The target is a DUF4365 domain-containing protein from Proteus mirabilis.

Target sequence: MNTNLGMTYLEKVAHGNAGEFYFAYWISNKFVWPCRILDIDMGLDAQVEIYDDKNNSTGMFIGIQVKTTAKTLDESPSISVPLKNIVYWESISDPIILIRVCLNNGKKTPSLYWQHLNKKKLKNNIKKGNESISFNSQKKIN

Starting minibinder sequence: MSRRRFRRLTFEEAVEYLAEEYGVEDKDLLRRVLRRFGLRKLNEMETLFSLIEIVAEHRGMTVEEVMEAILRAERGR

The two are predicted to dock like this:
Amino acid sequence: MNTNLGMTYLEKVAHGNAGEFYFAYWISNKFVWPCRILDIDMGLDAQVEIYDDKNNSTGMFIGIQVKTTAKTLDESPSISVPLKNIVYWESISDPIILIRVCLNNGKKTPSLYWQHLNKKKLKNNIKKGNESISFNSQKKIN
Amino acid sequence: MSRRRFRRLTFEEAVEYLAEEYGVEDKDLLRRVLRRFGLRKLNEMETLFSLIEIVAEHRGMTVEEVMEAILRAERGR
């Protein structure tokens, strides 16, 4: 039992924040598209909007969920998410991209992997009650 | 397989590869998109075009139509 009466900052929360900020950095730096970090945690972490070559809005949005591990992808190739999150993602009209941030045990810069949570995939997970999502090492952003 | 060959592609080799992979017929349009983003790594280019493809499917557009939306200034808008 933790007996500290003061402020506590959990390593898991720190790693989650690191992953979100690193993805936001990457997309902003490479594509120059806004990445709006969402304050309300309802199962979607951010929203990216595609901007044109005059830096104007196109109105084309991408929903972003970030899942972070301190490890490498090989050490943590899948995640488990509650079915309620999968149901929520299936209900969202915008495309949803799941980002896997691997902090690589602090030994190198983070690796970003991704997959599209398309409606067919989400419906199949819901139908089977499957809470597991795996990542393909070939779907690396950076 | 193509993913096992991590040699540096020339710009034109990347254009040919991406045109085939993402079904782009207008390679000049593809060249303009690539120049706009200035990406140097194939996986960064693949990320960009995969997102374009996903957005295109979602909105009932072609990949080329989303590319054109990204290049609005060049179309005289």

All structures and binding effects described here are computed, and none has been measured.

## Mutant 1

Leu39Tyr + His58Gln + Arg59Pro + Ile70Val changes binder residues that touch the target's Phe31, Ser93 to Pro95, Met60, and Ile50 and Asp53, respectively. Predicted binding is greatly reduced, and the model cannot place the binder reliably. Proline may disrupt helix 3, though the mutations are not tested separately. The starting design remains the parent sequence.

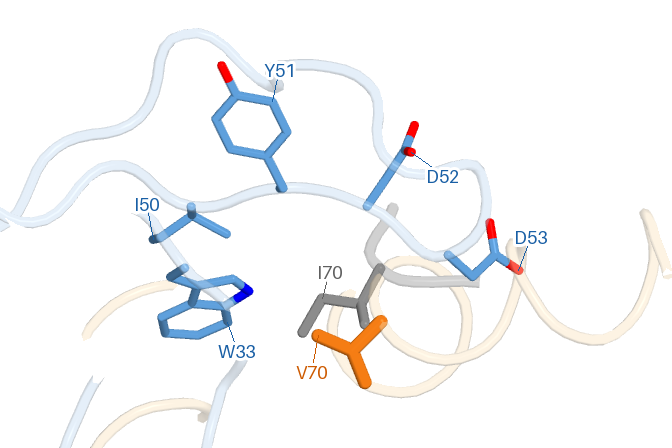
Ile70Val near the target's Trp33, Ile50 and Asp53, with the old side chain gray, the new one orange and target residues blue. In every panel, a dashed line is a polar contact in that particular model; only those that persist from model to model count as bonds in the text.

## Mutant 2

In Leu51Lys + Arg59Ala + Arg72Ile + Ala73Gly, the original leucine rests against the target's Ile62 and Ile97, and the others meet its Met60, Asp52 and Lys54, respectively. Computed binding goes down sharply, with no dependable docking arrangement. Burying a charged lysine among isoleucines is a plausible cause.

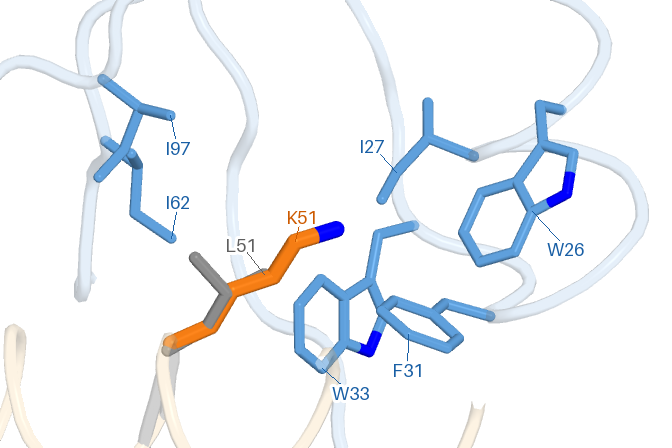
Leu51Lys laid onto the earlier pose, near the target's Phe31, Trp33, Ile62 and Ile97.

## Mutant 3

His58Asn replaces a helix 3 histidine that lies along the target's Ser93, Asp94 and Pro95 and hydrogen-bonds to the Ser93 backbone. Predicted binding is improved, and this becomes the parent sequence. Asparagine keeps the hydrogen bond and the Pro95 contact. A smaller polar group may fit this loop more comfortably, but no added contact explains the gain.

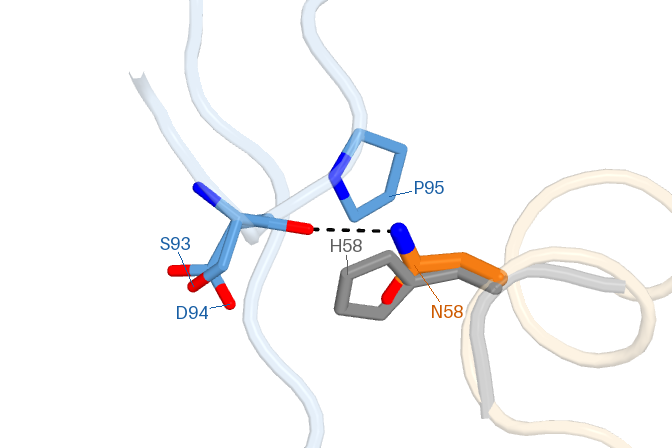
His58Asn beside the target's Ser93, Asp94 and Pro95.

## Mutant 4

Next comes Arg3Ser + Asn43Gln + Leu48Trp + Leu71Glu. Arg3 has no lasting contact, Asn43 grazes the target's Lys140 to Asn142, Leu48 sits on its Phe31 and Trp33, and Leu71 brushes its Asp53.

The set is predicted to weaken binding. Gln43 gains backbone hydrogen bonds and Trp48 keeps the aromatic partners, but the binder's Phe37 loses the target's Trp33 and Leu39 loses Phe31. Crowding by tryptophan could be responsible, as could repulsion between Glu71 and the target's Asp53.

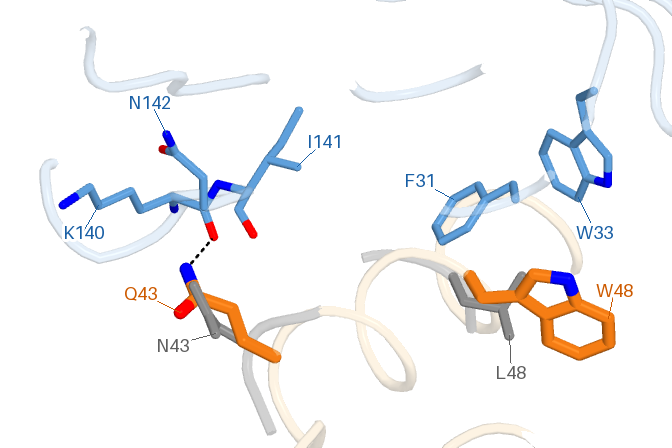
Asn43Gln and Leu48Trp with the target's Phe31, Trp33 and Lys140 to Asn142.

## Mutant 5

Phe37Tyr + Thr47Val + Ser50Asp + Leu71Met alters Phe37 on the target's Phe31 and Trp33, Thr47 on its Phe31 and Ile141, Ser50 on its Trp114, and Leu71 at the edge of its Asp53.

Computed binding goes up, and all four mutations enter the parent sequence. Tyr37 adds a hydrogen bond to the target's Trp33, Asp50 forms a salt bridge with its Lys139, and Met71 settles against its Asp53. Val47 offers a fully nonpolar surface to the same hydrophobic partners. Any of these may contribute.

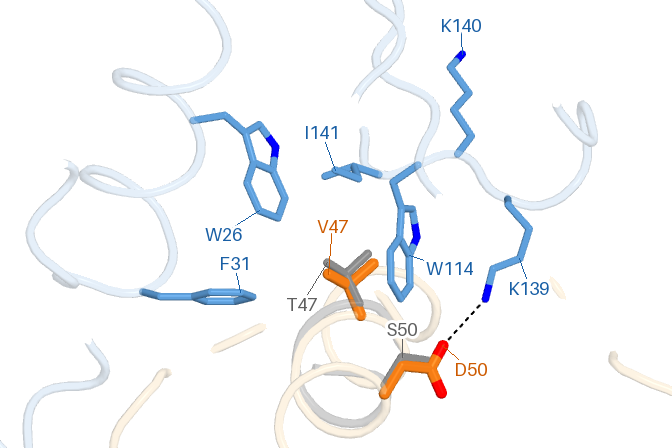
Thr47Val and Ser50Asp near the target's Phe31, Trp114, Lys139 and Ile141.

## Mutant 6

Val47Tyr + Asp50Ile + Leu51Trp + Arg59Leu acts along helix 3, where the old residues touch the target's Phe31 and Ile141, Trp114 and Lys139, Ile97 and Trp114, and Met60, respectively. Predicted binding is severely reduced, and no trustworthy complex emerges. The large rings may overfill the interface, and isoleucine cannot form the salt bridge.

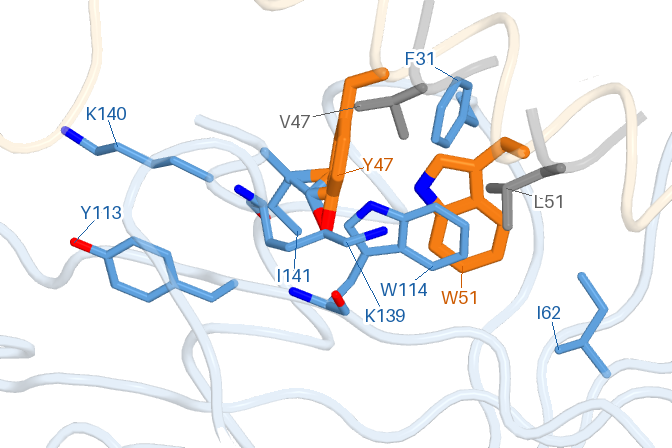
Val47Tyr and Leu51Trp near the target's Phe31, Ile62, Trp114 and Ile141.

## Mutant 7

The mutations are Glu44Tyr + Val55Ser + Ile70Leu + Ala73Val. Glu44 pairs with the target's Lys30, Val55 nestles among its Ile50, Met60 and Ile62, Ile70 meets its Ile50 and Asp53, and Ala73 its Asp53 and Lys54. A large drop in computed binding follows, leaving the binder's placement uncertain. Losing a salt bridge and putting serine into a greasy patch are both likely costs.

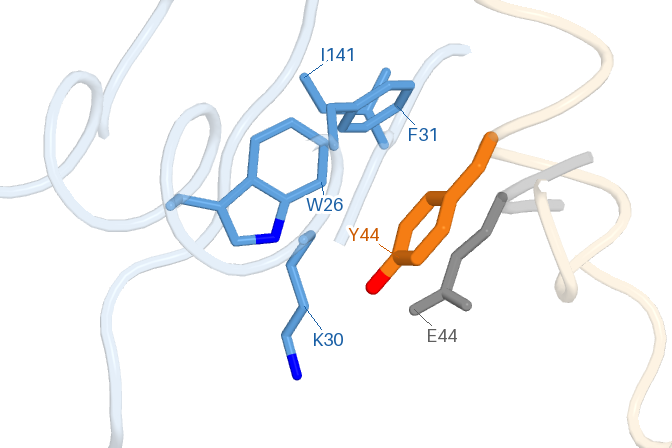
Glu44Tyr near the target's Trp26, Lys30 and Phe31.

## Mutant 8

With Leu48Ile + Leu51Arg + Arg72Glu + Ala73Gly, the leucines being replaced cover the target's Phe31, Trp33, Ile97 and Trp114, while Arg72 and Ala73 lie by its loop around Asp53. The combination is predicted to weaken binding greatly, and no convincing pose is found. As in mutant 2, a positive charge at binder position 51 probably suits its hydrophobic surroundings poorly.

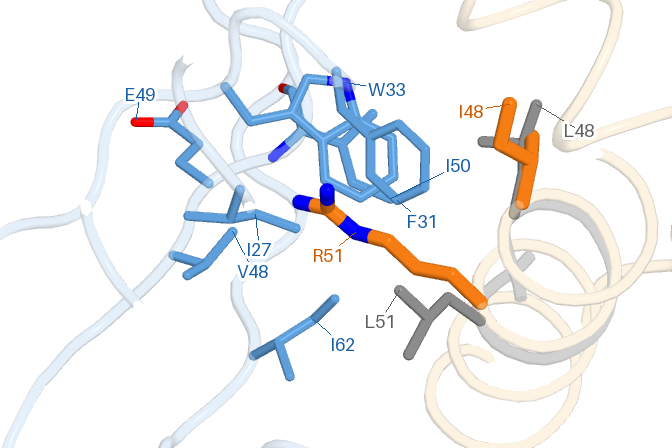
Leu51Arg and Leu48Ile laid onto the earlier pose, near the target's Phe31, Trp33 and Ile62.

## Mutant 9

Arg36His + Tyr37Leu + Glu44Tyr + Ala73Tyr replaces residues that hydrogen-bond to the target's Asn55, Trp33 and Asp53 (Arg36, Tyr37 and Ala73) or pair with its Lys30 (Glu44).

Computed binding goes down steeply. All those polar links disappear, as does the bridge from Asp50 to the target's Lys139. Leu37 reaches only the target's Phe31, and Tyr44 lies on its Trp26 and Lys30. That packing apparently cannot offset the combined losses.

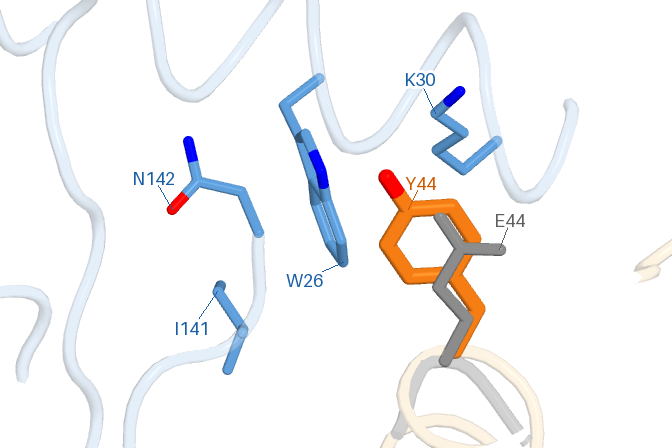
Glu44Tyr beside the target's Trp26 and Lys30.

## Mutant 10

Tyr22Phe + Tyr37Phe + Asp50Ser + Ile54Val reverts positions 37 and 50, which bond to the target's Trp33 and Lys139. It also shortens Ile54, which lies on the target's Pro95, Trp114 and His116. Tyr22 has no regular partner.

Predicted binding is reduced. The hydrogen bond and salt bridge vanish, and both Val54 and Leu51 lose the target's Trp114 while picking up other hydrophobic neighbors. The missing polar links may matter as much as the altered packing.

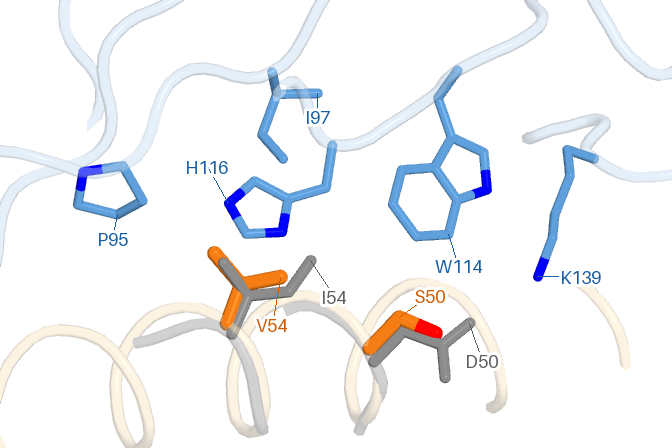
Ile54Val and Asp50Ser near the target's Pro95, Trp114, His116 and Lys139.

## Mutant 11

Ala73Leu enlarges a loop residue that touches the target's Lys54 and hydrogen-bonds through its backbone to the target's Asp53. Predicted binding is essentially unchanged, so the parent sequence stays. Leucine holds neither contact, suggesting that they contribute little.

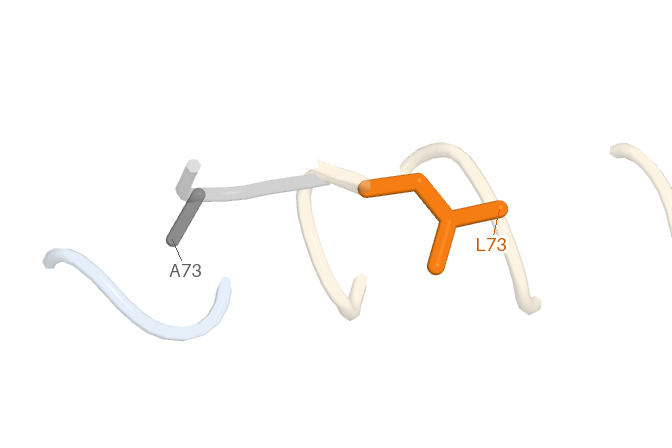
Ala73Leu, with the old binder laid onto the new pose and no target residue close enough to draw.

## Mutant 12

In Val47Ile + Asp50Ser + Asn58His + Arg72Gly, the outgoing residues contact the target's Phe31 and Ile141, Trp114 and Lys139, and Ser93 and Pro95, while Arg72 only skims its loop near Asp52.

Computed binding goes down. Ile47 trades the target's Phe31 for Trp114, Ser50 lacks the salt bridge, and His58 makes no hydrogen bond to the target's Ser93. Undoing the changes at positions 50 and 58 probably explains part of the decline.

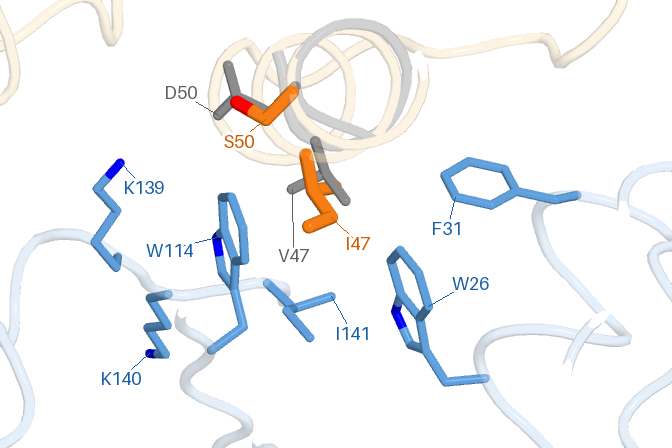
Val47Ile and Asp50Ser near the target's Phe31, Trp114, Lys139 and Ile141.

## Mutant 13

Asn43Ser + Ile54Arg + Arg59Lys + Met71Leu changes the binder's contacts with the target's Ile141 backbone, its Pro95, Trp114 and His116 cluster, its Met60 and its Asp53, respectively.

Predicted binding is much reduced. Ser43 and Lys59 keep their partners, but Leu71 hardly reaches the target's Asp53, Arg54 loses its Trp114, and Asn58 no longer bonds to its Ser93. A long, charged side chain at position 54 may unsettle this end of the helix.

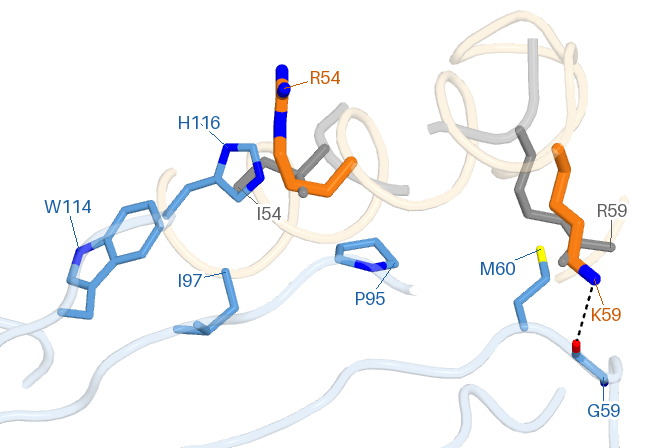
Ile54Arg and Arg59Lys near the target's Met60, Pro95, Trp114 and His116.

## Mutant 14

Asp50Val swaps the residue that leans on the target's Trp114 and pairs with its Lys139. This single mutation is predicted to weaken binding greatly. Valine still touches the tryptophan, but the salt bridge is gone and Leu51 shifts from the target's Trp114 to Ile62. The charge pair appears important, consistent with both Asp50Ser mutants, and valine's branched shape may add a further cost within the helix.

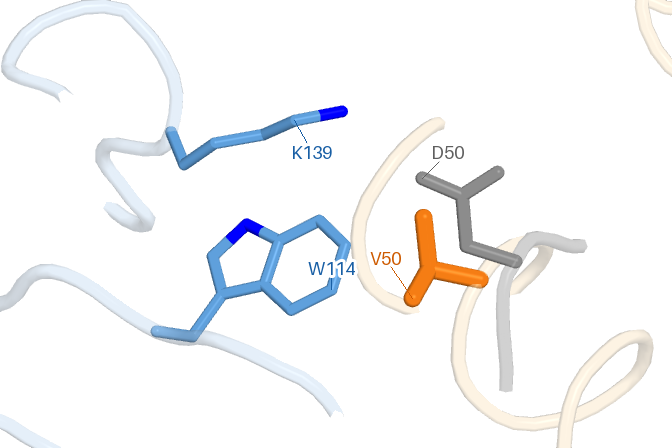
Asp50Val beside the target's Trp114 and Lys139.

## Mutant 15

Phe6Tyr + Phe11Glu + Lys41Ile + Arg72Gly involves three residues without persistent target contacts, plus Arg72, which grazes the target's Asp52, Asp53, Ser57 and Thr58.

The set is predicted to strengthen binding and becomes the parent sequence. Tyr6 hydrogen-bonds to the target's Lys140 and Asn142 backbone, while Arg5 and Asn43 also engage Lys140. Glu11 and Ile41 stay out of contact, and Gly72 remains marginal. The new grip on the target's C-terminal end may explain the gain, although Tyr6 is not tested alone.

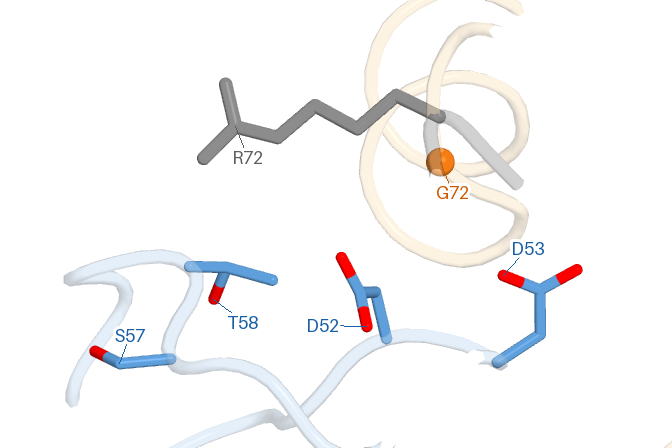
Arg72Gly near the target's Asp52, Asp53, Ser57 and Thr58.

## Mutant 16

Tyr6Ser + Leu39Pro + Val47Ala + Ile70Glu replaces Tyr6 on the target's Lys140 and Asn142, Leu39 at the fringe of its Lys30, Val47 on its Phe31, and Ile70 on its Ile50 and Asp53.

Computed binding goes down a long way. Ser6 and Pro39 make no lasting contact, and Ala47 touches the target's Ile141 instead of Phe31. Glu70 keeps the old contacts but puts a charge against the target's Ile50. Lost packing and this mismatch probably add up.

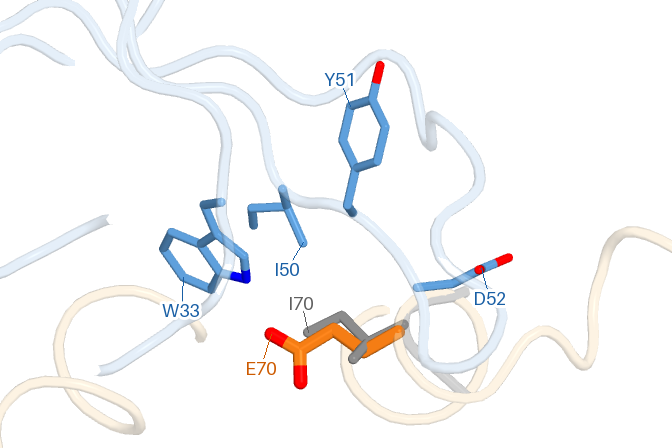
Ile70Glu near the target's Trp33, Ile50, Tyr51 and Asp52.

## Mutant 17

In Tyr6Arg + Met45Leu + Ile54Ser + Met71Tyr, Tyr6 holds the target's Lys140 and Asn142, Ile54 its Pro95, Trp114 and His116, and Met71 its Asp53. Met45 has no steady partner.

The loss in predicted binding is large. Arg6 disengages and Tyr71 makes only glancing contact. Ser54 gains a hydrogen bond to the target's His116 but gives up Trp114, as valine and arginine did. Isoleucine's shape seems well matched to this site, though every replacement comes with other mutations.

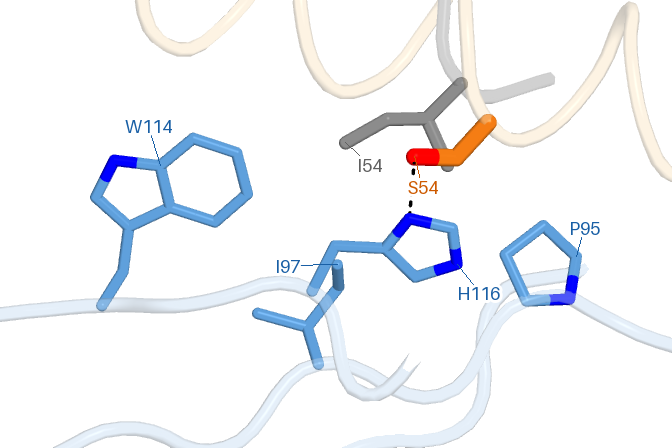
Ile54Ser near the target's Pro95, Ile97, Trp114 and His116.

## Mutant 18

Met67Ala trims a helix 4 residue with no consistent target contact. Predicted binding stays about level, and the parent sequence is retained. Alanine also makes no contact and suits a helix, which likely explains the tolerance.

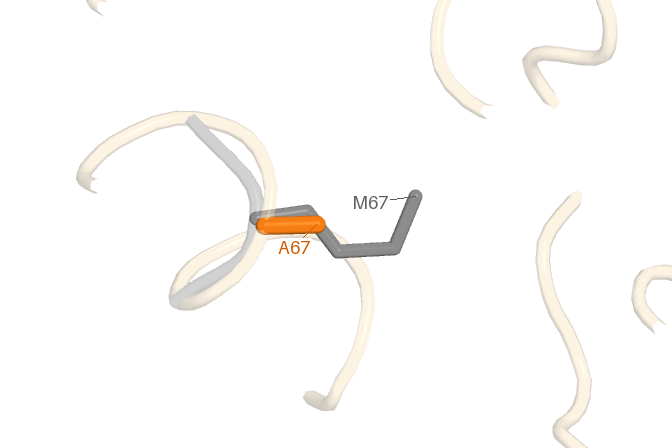
Met67Ala, with no target residue close enough to draw.

## Mutant 19

Glu21Asn removes a charge from helix 1, at a position without a stable target partner. Computed binding hardly moves, and the mutation is not carried forward. Asn21 remains off the interface. Tyr6 loses its hydrogen bond to the target's Lys140, so that bond may be dispensable.

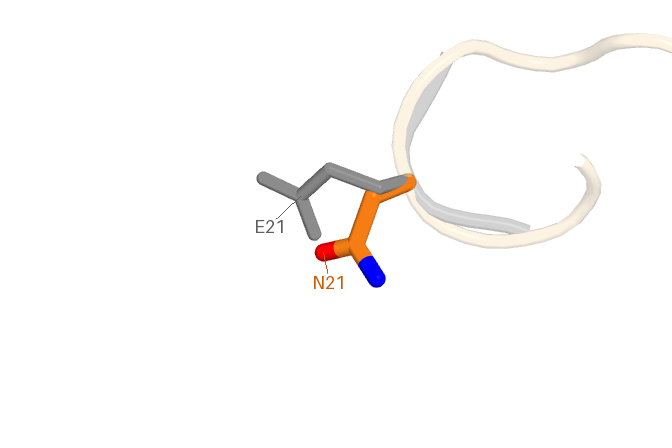
Glu21Asn, with no target residue near enough to show.

## The final design

Mutant 15 is the best design overall, with a confidently modelled interface and far better predicted binding than the start. It carries Phe6Tyr + Phe11Glu + Phe37Tyr + Lys41Ile + Thr47Val + Ser50Asp + His58Asn + Leu71Met + Arg72Gly.

Final sequence: MSRRRYRRLTEEEAVEYLAEEYGVEDKDLLRRVLRRYGLRILNEMEVLFDLIEIVAENRGMTVEEVMEAIMGAERGR

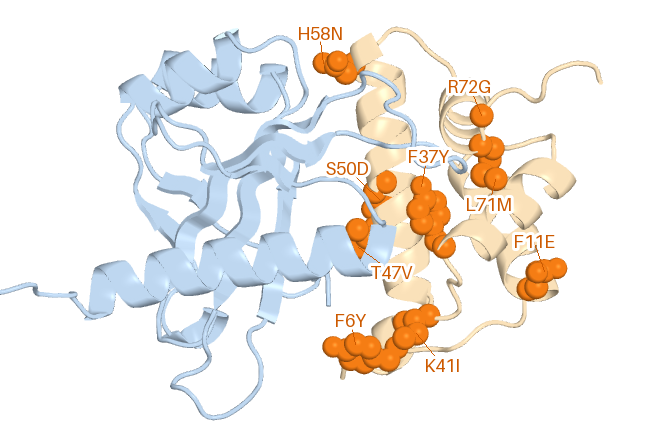
The final complex, with the target pale blue, the binder pale orange and side chains that differ from the start as orange spheres.

## What this target wants

The predictions favor a helix with a face of medium-sized hydrophobic side chains. The binder's Val47 and Leu48 cover the target's aromatic patch at Phe31 and Trp33, Leu51 meets its Ile97 and Trp114, and Ile54 its Pro95, Trp114 and His116. Val55 and Ile70 extend the packing across the target's Ile50.

Around this core, the predictions favor well-placed polar groups. Single mutations support aspartate at binder position 50, opposite the target's Lys139, and the compact asparagine at 58, by its Ser93 backbone. Combined mutations suggest keeping Glu44 opposite the target's Lys30, Tyr37 on its Trp33, and Tyr6 at its C-terminal end. Binder positions 21, 67 and 73 tolerate the substitutions tried singly.

The predictions argue most directly against trading the binder's Asp50 for valine. On evidence from combined mutations only, they also disfavor charged or small polar residues in the hydrophobic face, bulky rings at 47, 48 and 51, proline within helix 3, and an acid facing the target's Asp53.